# Nanobody variants against a Sphingobacterium HPt domain-containing protein

The target was an HPt domain-containing protein from Sphingobacterium, possibly a single domain of it. The binding site lay on helices that presented methionine and aromatic side chains alongside polar and charged ones.

Target sequence: MPYKIINPDIIKKSMMGNPSLVKQFVEMYLEQSPIDFQALLSGMNNGDKKVIRDSAHHIKPTMQYIGASTLSTAFQELENMGRDELEMDIINTKFQELKLNFELMLEELRSFIIENDKDIK

Starting nanobody (VHH, 123 residues): EVQLVESGGGVVQPGGSLRLSCAASGFTSSGYAMYWYRQAAGIERELIASISPGGRTKYVDSVKGRFTISRDNSENTMYLQMNSLRAEDTGLYYCASLQLDYGDDSFSVYYYWGQGTLVTVSS

The two are predicted to dock like this:
Amino acid sequence: MPYKIINPDIIKKSMMGNPSLVKQFVEMYLEQSPIDFQALLSGMNNGDKKVIRDSAHHIKPTMQYIGASTLSTAFQELENMGRDELEMDIINTKFQELKLNFELMLEELRSFIIENDKDIK
Amino acid sequence: EVQLVESGGGVVQPGGSLRLSCAASGFTSSGYAMYWYRQAAGIERELIASISPGGRTKYVDSVKGRFTISRDNSENTMYLQMNSLRAEDTGLYYCASLQLDYGDDSFSVYYYWGQGTLVTVSS
Repeated sequence: MPYKIINPDIIKKSMMGNPSLVKQFVEMYLEQSPIDFQALLSGMNNGDKKVIRDSAHHIKPTMQYIGASTLSTAFQELENMGRDELEMDIINTKFQELKLNFELMLEELRSFIIENDKDIK
Repeated sequence: EVQLVESGGGVVQPGGSLRLSCAASGFTSSGYAMYWYRQAAGIERELIASISPGGRTKYVDSVKGRFTISRDNSENTMYLQMNSLRAEDTGLYYCASLQLDYGDDSFSVYYYWGQGTLVTVSS
């Protein structure tokens, strides 16, 4: 299994094992999740710790929905750092690691659609 | 609060045309996928056309080249232009939308359906 971030079994179970619903959800999530992430990136660029906290809080539960427990934990940590108003250099170190894993998540979701399409008639 | 309302169904002769509308309310939906399904008597609903948030359209083979899905985001409305209608196109036509719901510390995915509009293709 090539997936390190997402859990395809969790996604399939949420969609009742229906490959068409899986495809429909993942396509929409691939469009929406970069938009959600852009709000977080804006908070990082401006040093706005409230925006960092709120954006991380907003994204976090979507990670649970796709079985991305590592990312869910990372977004929780980033939310906590923003809430506790840690220095931006500390927050940024965590953010850069999270960003790489978020980008890998997007690549994994694109690969998953291709694999899932083989099950659609 | 989310509602989808189909209209434009009716009785038409084979070879005729109809345009179905799906008016959406309770959400601003330019970022969401929308779908047309149809259901003939005694069988399960079948997906016939889709339009992605980015505007990409897809069709099943039985309607490809005859049906065109489109979207007017300023009117929050999706359309299905049906040309060269055949008796086998008779059925109840539904629109549907997949919705991402962000709650406080939660995330859900909902699938909303309209009530359907009847298309009868009859000589």

Numbering ran sequentially along each chain and followed no antibody scheme. All structures and effects on binding were computed, not measured.

Initially, CDR3 supplied most of the interface. Its Leu98, Leu100, Phe107 and Val109 gathered around target Phe25, while Tyr102 and Tyr111 hydrogen-bonded to target Asp36 and Gln24, respectively. In CDR2, Lys58 formed a salt bridge with target Glu27. Each step mutated the best design so far.

## 1. G31N, L98A and V109L

With G31N, L98A and V109L, predicted affinity fell sharply, and no reliable pose emerged. Binder Gly31, in CDR1, had only grazed target Met28, whereas Leu98 and Val109 both lay against target Phe25. Shrinking one hydrophobic side chain while enlarging the other may have spoiled that fit.

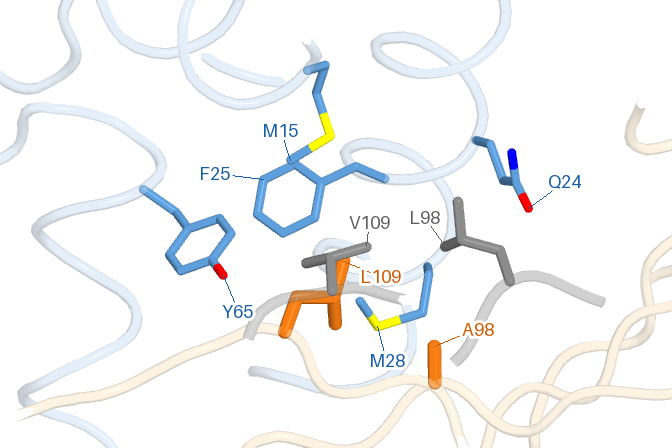
V109L and L98A are shown with target Met15, Gln24, Phe25, Met28 and Tyr65 (old side chains gray, new ones orange, target residues blue). Dashes in these pictures mark polar contacts in a single prediction; only those that persist from model to model count as bonds in the text.

## 2. Y35L and S106T

Y35L and S106T gave much lower predicted affinity than the start. In CDR1, Tyr35 had rested on target Gln24, and in CDR3, Ser106 had brushed target Pro61. The variant could not be placed confidently, leaving the cause unresolved.

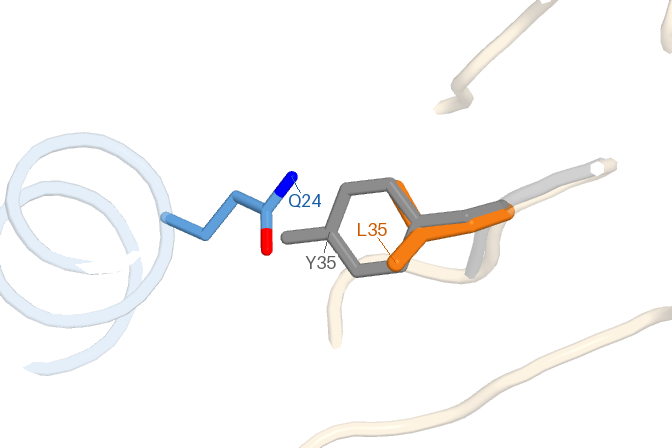
Y35L is shown beside target Gln24, with the variant laid onto the earlier pose.

## 3. L100F

L100F alone lowered predicted affinity greatly. Binder Leu100 had fitted against target Phe25, Met28 and Gln32. The larger, rigid ring may not have been accommodated in this design, although there was no trustworthy pose to inspect.

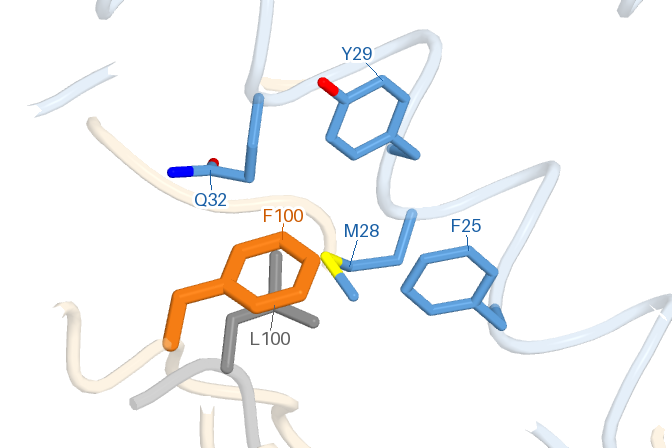
L100F is shown with target Phe25, Met28, Tyr29 and Gln32.

## 4. T28K, G54Y and Y111L

After T28K, G54Y and Y111L, predicted affinity fell and the pose was uncertain, so the start was retained. Binder Thr28 and Gly54 had lacked steady contacts, but Tyr111 had touched target Leu21 and Gln24. A leucine side chain cannot supply its hydrogen bond, which plausibly contributed.

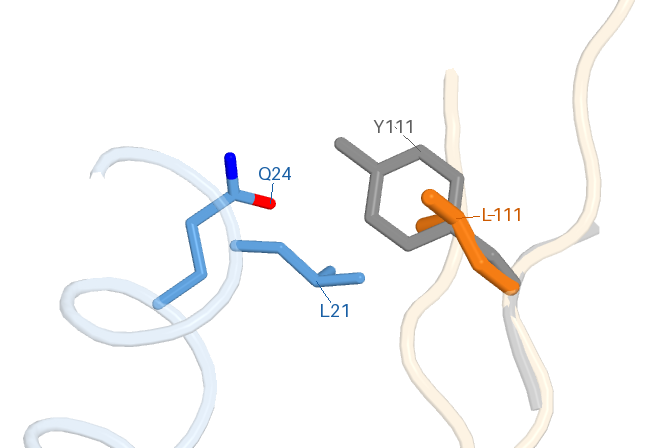
Y111L is shown with target Leu21 and Gln24.

## 5. G31P, Y35S and S106L

With G31P, Y35S and S106L, predicted affinity rose, and this became the best design so far. Binder Pro31 packed against target Met28, which glycine had scarcely reached. Ser35 replaced tyrosine's packing on target Gln24 with a hydrogen bond, while Leu106 remained marginal to target Pro61.

Elsewhere, binder Leu47 reached target Gln24 and Ser52 hydrogen-bonded to target Glu31, while CDR3 lost some contact with target Met28 and His57. The nanobody appeared to have settled differently, and no single mutation could be credited.

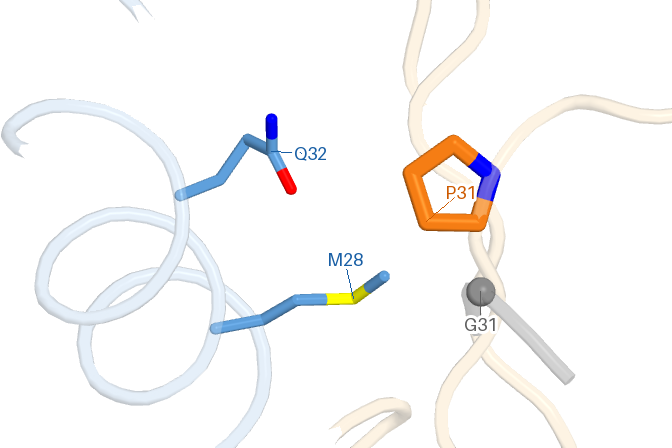
G31P is shown with target Met28 and Gln32, with the old binder laid onto the new pose.

## 6. P31M

P31M lowered predicted affinity. Methionine found no steady partner, and binder Pro53 also lost target Met28. The compact proline ring, which restricts the backbone, probably presented CDR1 better than a long, flexible side chain.

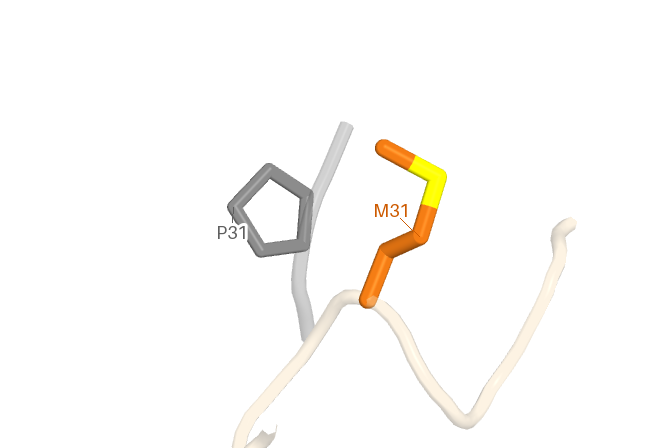
P31M is shown with the old binder laid onto the new pose and no target residue close enough to draw.

## 7. Y102W, D105K and F107W

Combining Y102W, D105K and F107W in CDR3 caused a steep fall in predicted affinity, with no dependable pose. Binder Tyr102 and Asp105 had hydrogen-bonded to target Asp36 and His57, and Phe107 had lain against target Phe25, Pro61, Thr62 and Tyr65. The bulkier rings, the charge reversal or both could have been responsible.

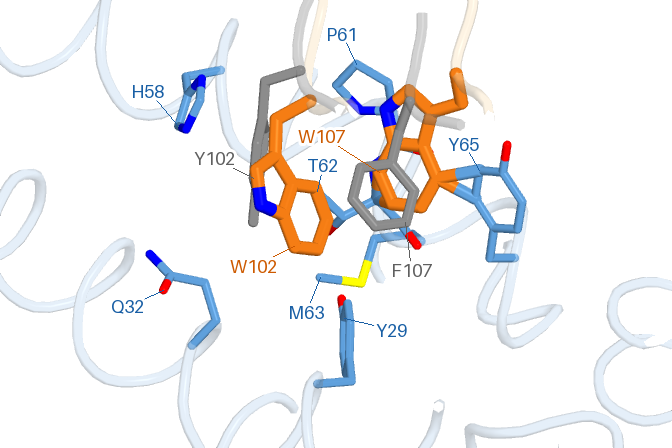
F107W and Y102W are shown with target residues including Gln32, His58, Pro61 and Tyr65.

## 8. P31G and R56K

For P31G with R56K, predicted affinity was lower. Binder position 31 lost target Met28, as did Pro53, and position 56 in CDR2 lost its faint contact with target Glu31. The resemblance to step 6 pointed to the missing proline, without excluding R56K.

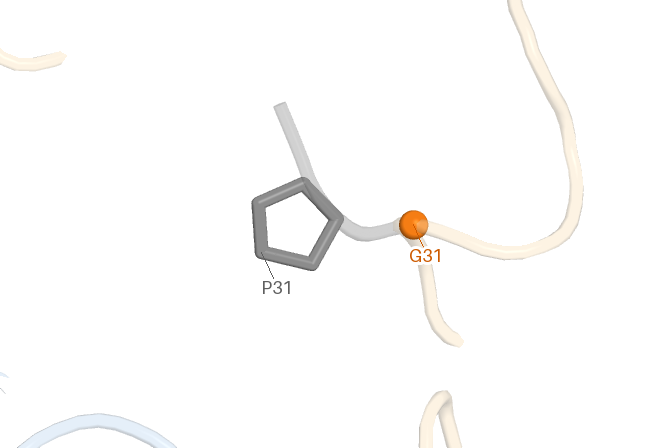
P31G is shown with the old binder laid onto the new pose and no target residue within drawing range.

## 9. Y32I, S35Q and S50D

Y32I, S35Q and S50D left predicted affinity far lower and the pose unresolved. Binder Ser35 had hydrogen-bonded to target Gln24, Tyr32 had grazed target Met28, and Ser50 had skirted target Gln24 and Glu27. Glutamine may have crowded the site, and aspartate may have repelled the target's glutamate.

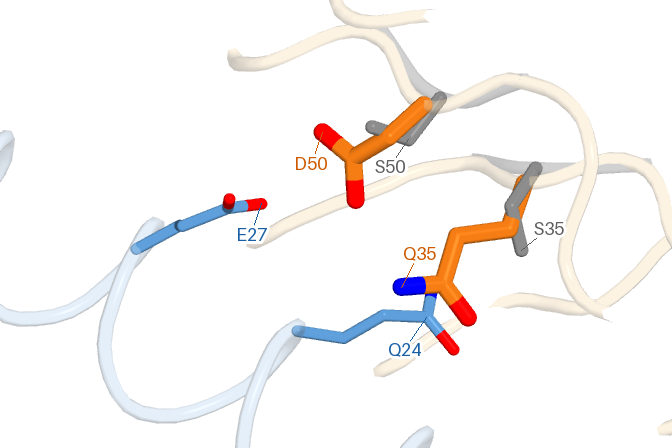
S35Q and S50D are shown with target Gln24 and Glu27, with the variant laid onto the earlier pose.

## 10. L100F

L100F, now applied to the design from step 5, raised predicted affinity and was kept. The ring preserved leucine's contacts and added target Tyr29, although binder Tyr102 lost target Thr62 and Phe107 lost target Phe25. Phenylalanine plausibly suited this partly aromatic patch. The contrast with step 3 showed that its value depended on the other mutations, which perhaps made room for it.

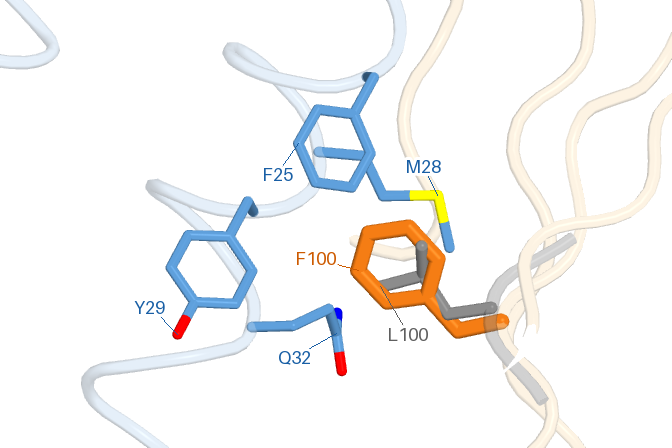
L100F is shown among target Phe25, Met28, Tyr29 and Gln32.

## 11. S30G and L106S

With S30G and L106S, predicted affinity was higher, and both were carried forward. Binder position 30 had no steady contact before or after, and position 106, serine once more, still only brushed target Pro61. The contacts did not explain the gain.

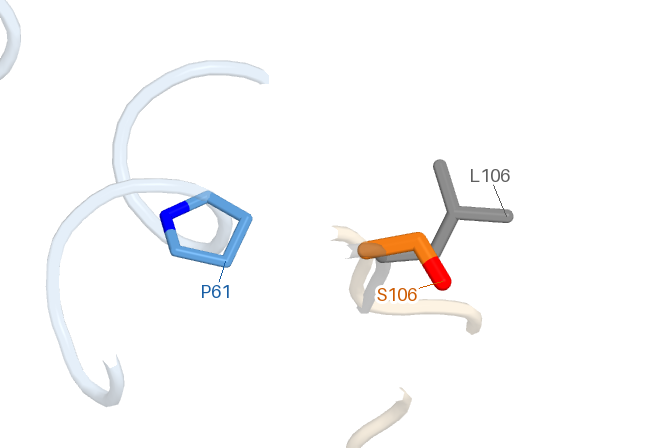
L106S is shown beside target Pro61.

## 12. S52T, G54Y and F100M

Following S52T, G54Y and F100M, predicted affinity fell. In CDR2, Thr52 kept the hydrogen bond to target Glu31, and Tyr54 traded glycine's backbone bond for packing on target Glu31, Gln32 and Ile35 and a bond to Gln32. Binder Met100, however, lost target Phe25. The added contacts apparently did not offset removal of the ring.

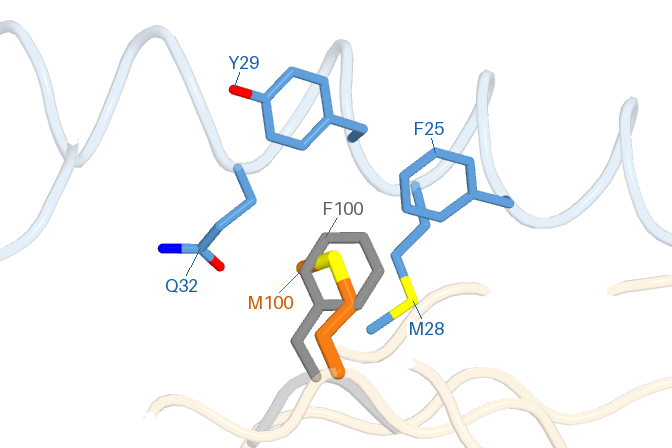
F100M is shown with target Phe25, Met28, Tyr29 and Gln32.

## 13. F100M

On its own, F100M lowered predicted affinity. Methionine touched the same target residues as phenylalanine, so lost partners were not the explanation. A flat, rigid ring may simply have packed better against target Phe25 and Tyr29.

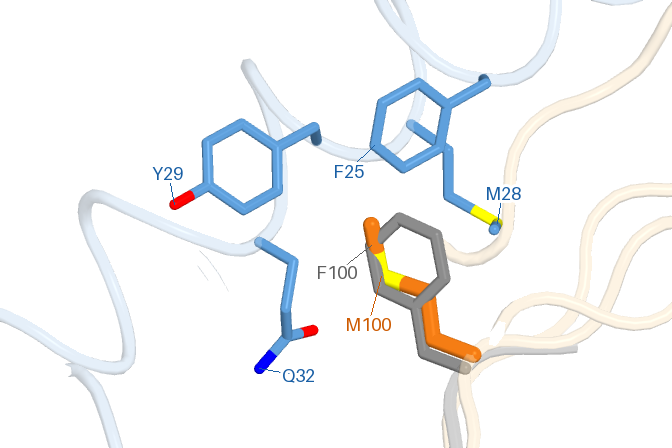
The single mutation F100M is shown among target Phe25, Met28, Tyr29 and Gln32.

## 14. Y102R

Y102R produced a fall in predicted affinity. Arginine formed a salt bridge with target Asp36 and bonded to the backbone of target His58, but no longer packed on the aspartate. Binder Tyr111 also lost its packing on target Gln24. Charge pairing seemed a poor exchange for tyrosine's ring and hydroxyl.

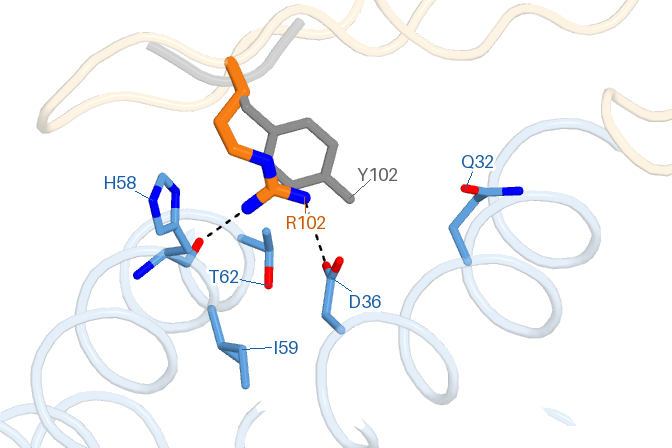
Y102R is shown with target Gln32, Asp36, His58, Ile59 and Thr62.

## 15. F100W and F107L

With F100W and F107L, predicted affinity was much lower. Both positions kept their partners, but binder Tyr102, Val109 and Tyr111 lost packing on target Asp36, Met15 and Gln24, respectively. Tryptophan's bulk may have displaced CDR3, though its effect was not isolated.

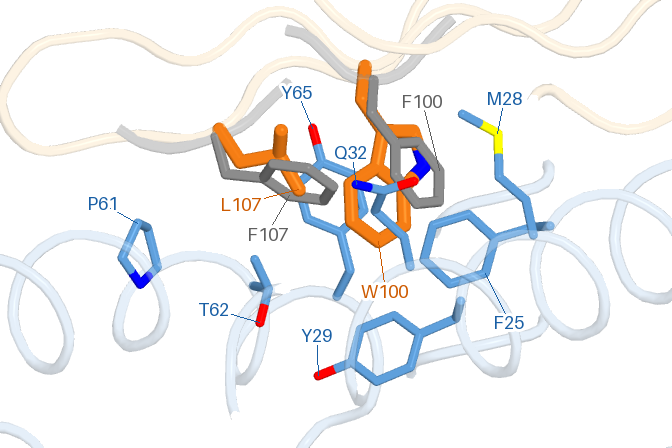
F100W and F107L are shown with target residues including Phe25, Tyr29, Pro61 and Tyr65.

## 16. F107S

F107S alone made predicted affinity fall steeply, leaving no credible pose. Binder Phe107 had covered target Pro61, Thr62 and Tyr65, a surface that small, polar serine presumably could not fill.

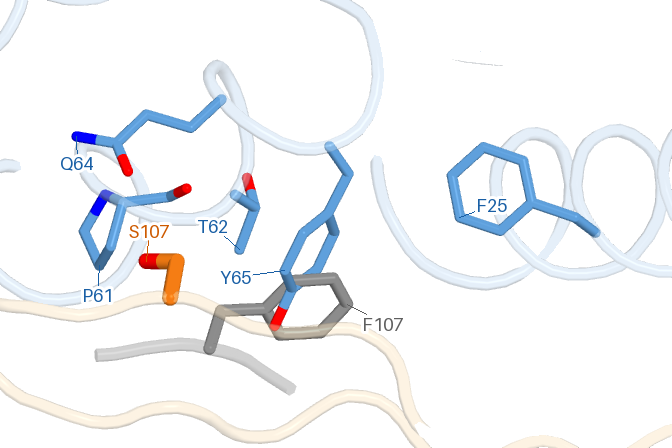
F107S is shown with target Phe25, Pro61, Thr62, Gln64 and Tyr65.

## 17. R56H and F107L

R56H with F107L gave lower predicted affinity. Binder position 56 stayed marginal to target Glu31. Leu107 gained a backbone hydrogen bond to target Tyr65 but lost target Pro61, and framework Tyr37 lost its packing on target Gln24. The fall was milder than with serine, suggesting that leucine partly replaced the ring.

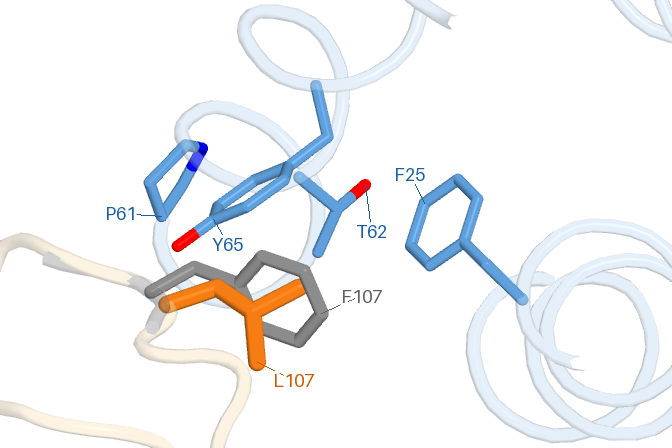
F107L is shown with target Phe25, Pro61, Thr62 and Tyr65.

## The final design and the target's preferences

The best design overall came from step 11. It carried S30G, G31P, Y35S and L100F, and its predicted affinity was far higher than the start's, with a confidently modelled interface.

Final sequence: EVQLVESGGGVVQPGGSLRLSCAASGFTSGPYAMSWYRQAAGIERELIASISPGGRTKYVDSVKGRFTISRDNSENTMYLQMNSLRAEDTGLYYCASLQFDYGDDSFSVYYYWGQGTLVTVSS

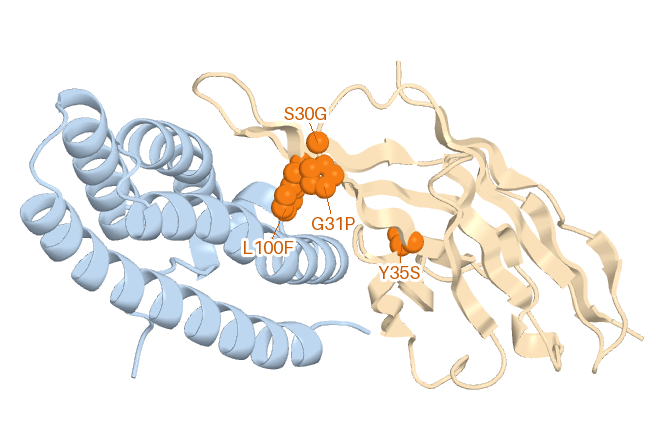
The final complex is shown with the target pale blue, the binder pale orange and side chains differing from the start as orange spheres.

The predictions favored a hydrophobic CDR3 face. Binder Phe100 lay against target Phe25, Met28, Tyr29 and Gln32, Phe107 covered target Pro61, Thr62 and Tyr65, and Tyr102 offered a ring and hydrogen bond to target Asp36. Binder Leu98, Val109 and Tyr111 completed this face, although they were mutated only in combinations.

Around it, the favored design placed Pro31 against target Met28 and a small, polar Ser35 beside target Gln24, while Ser52 and Lys58 met target Glu31 and Glu27. Phe100 was favored only in designs that also had Pro31 and Ser35. The predictions argued against methionine at binder positions 31 and 100, arginine at 102 and serine at 107, and, less directly, against leucine at 107 and tryptophan at 100, 102 or 107.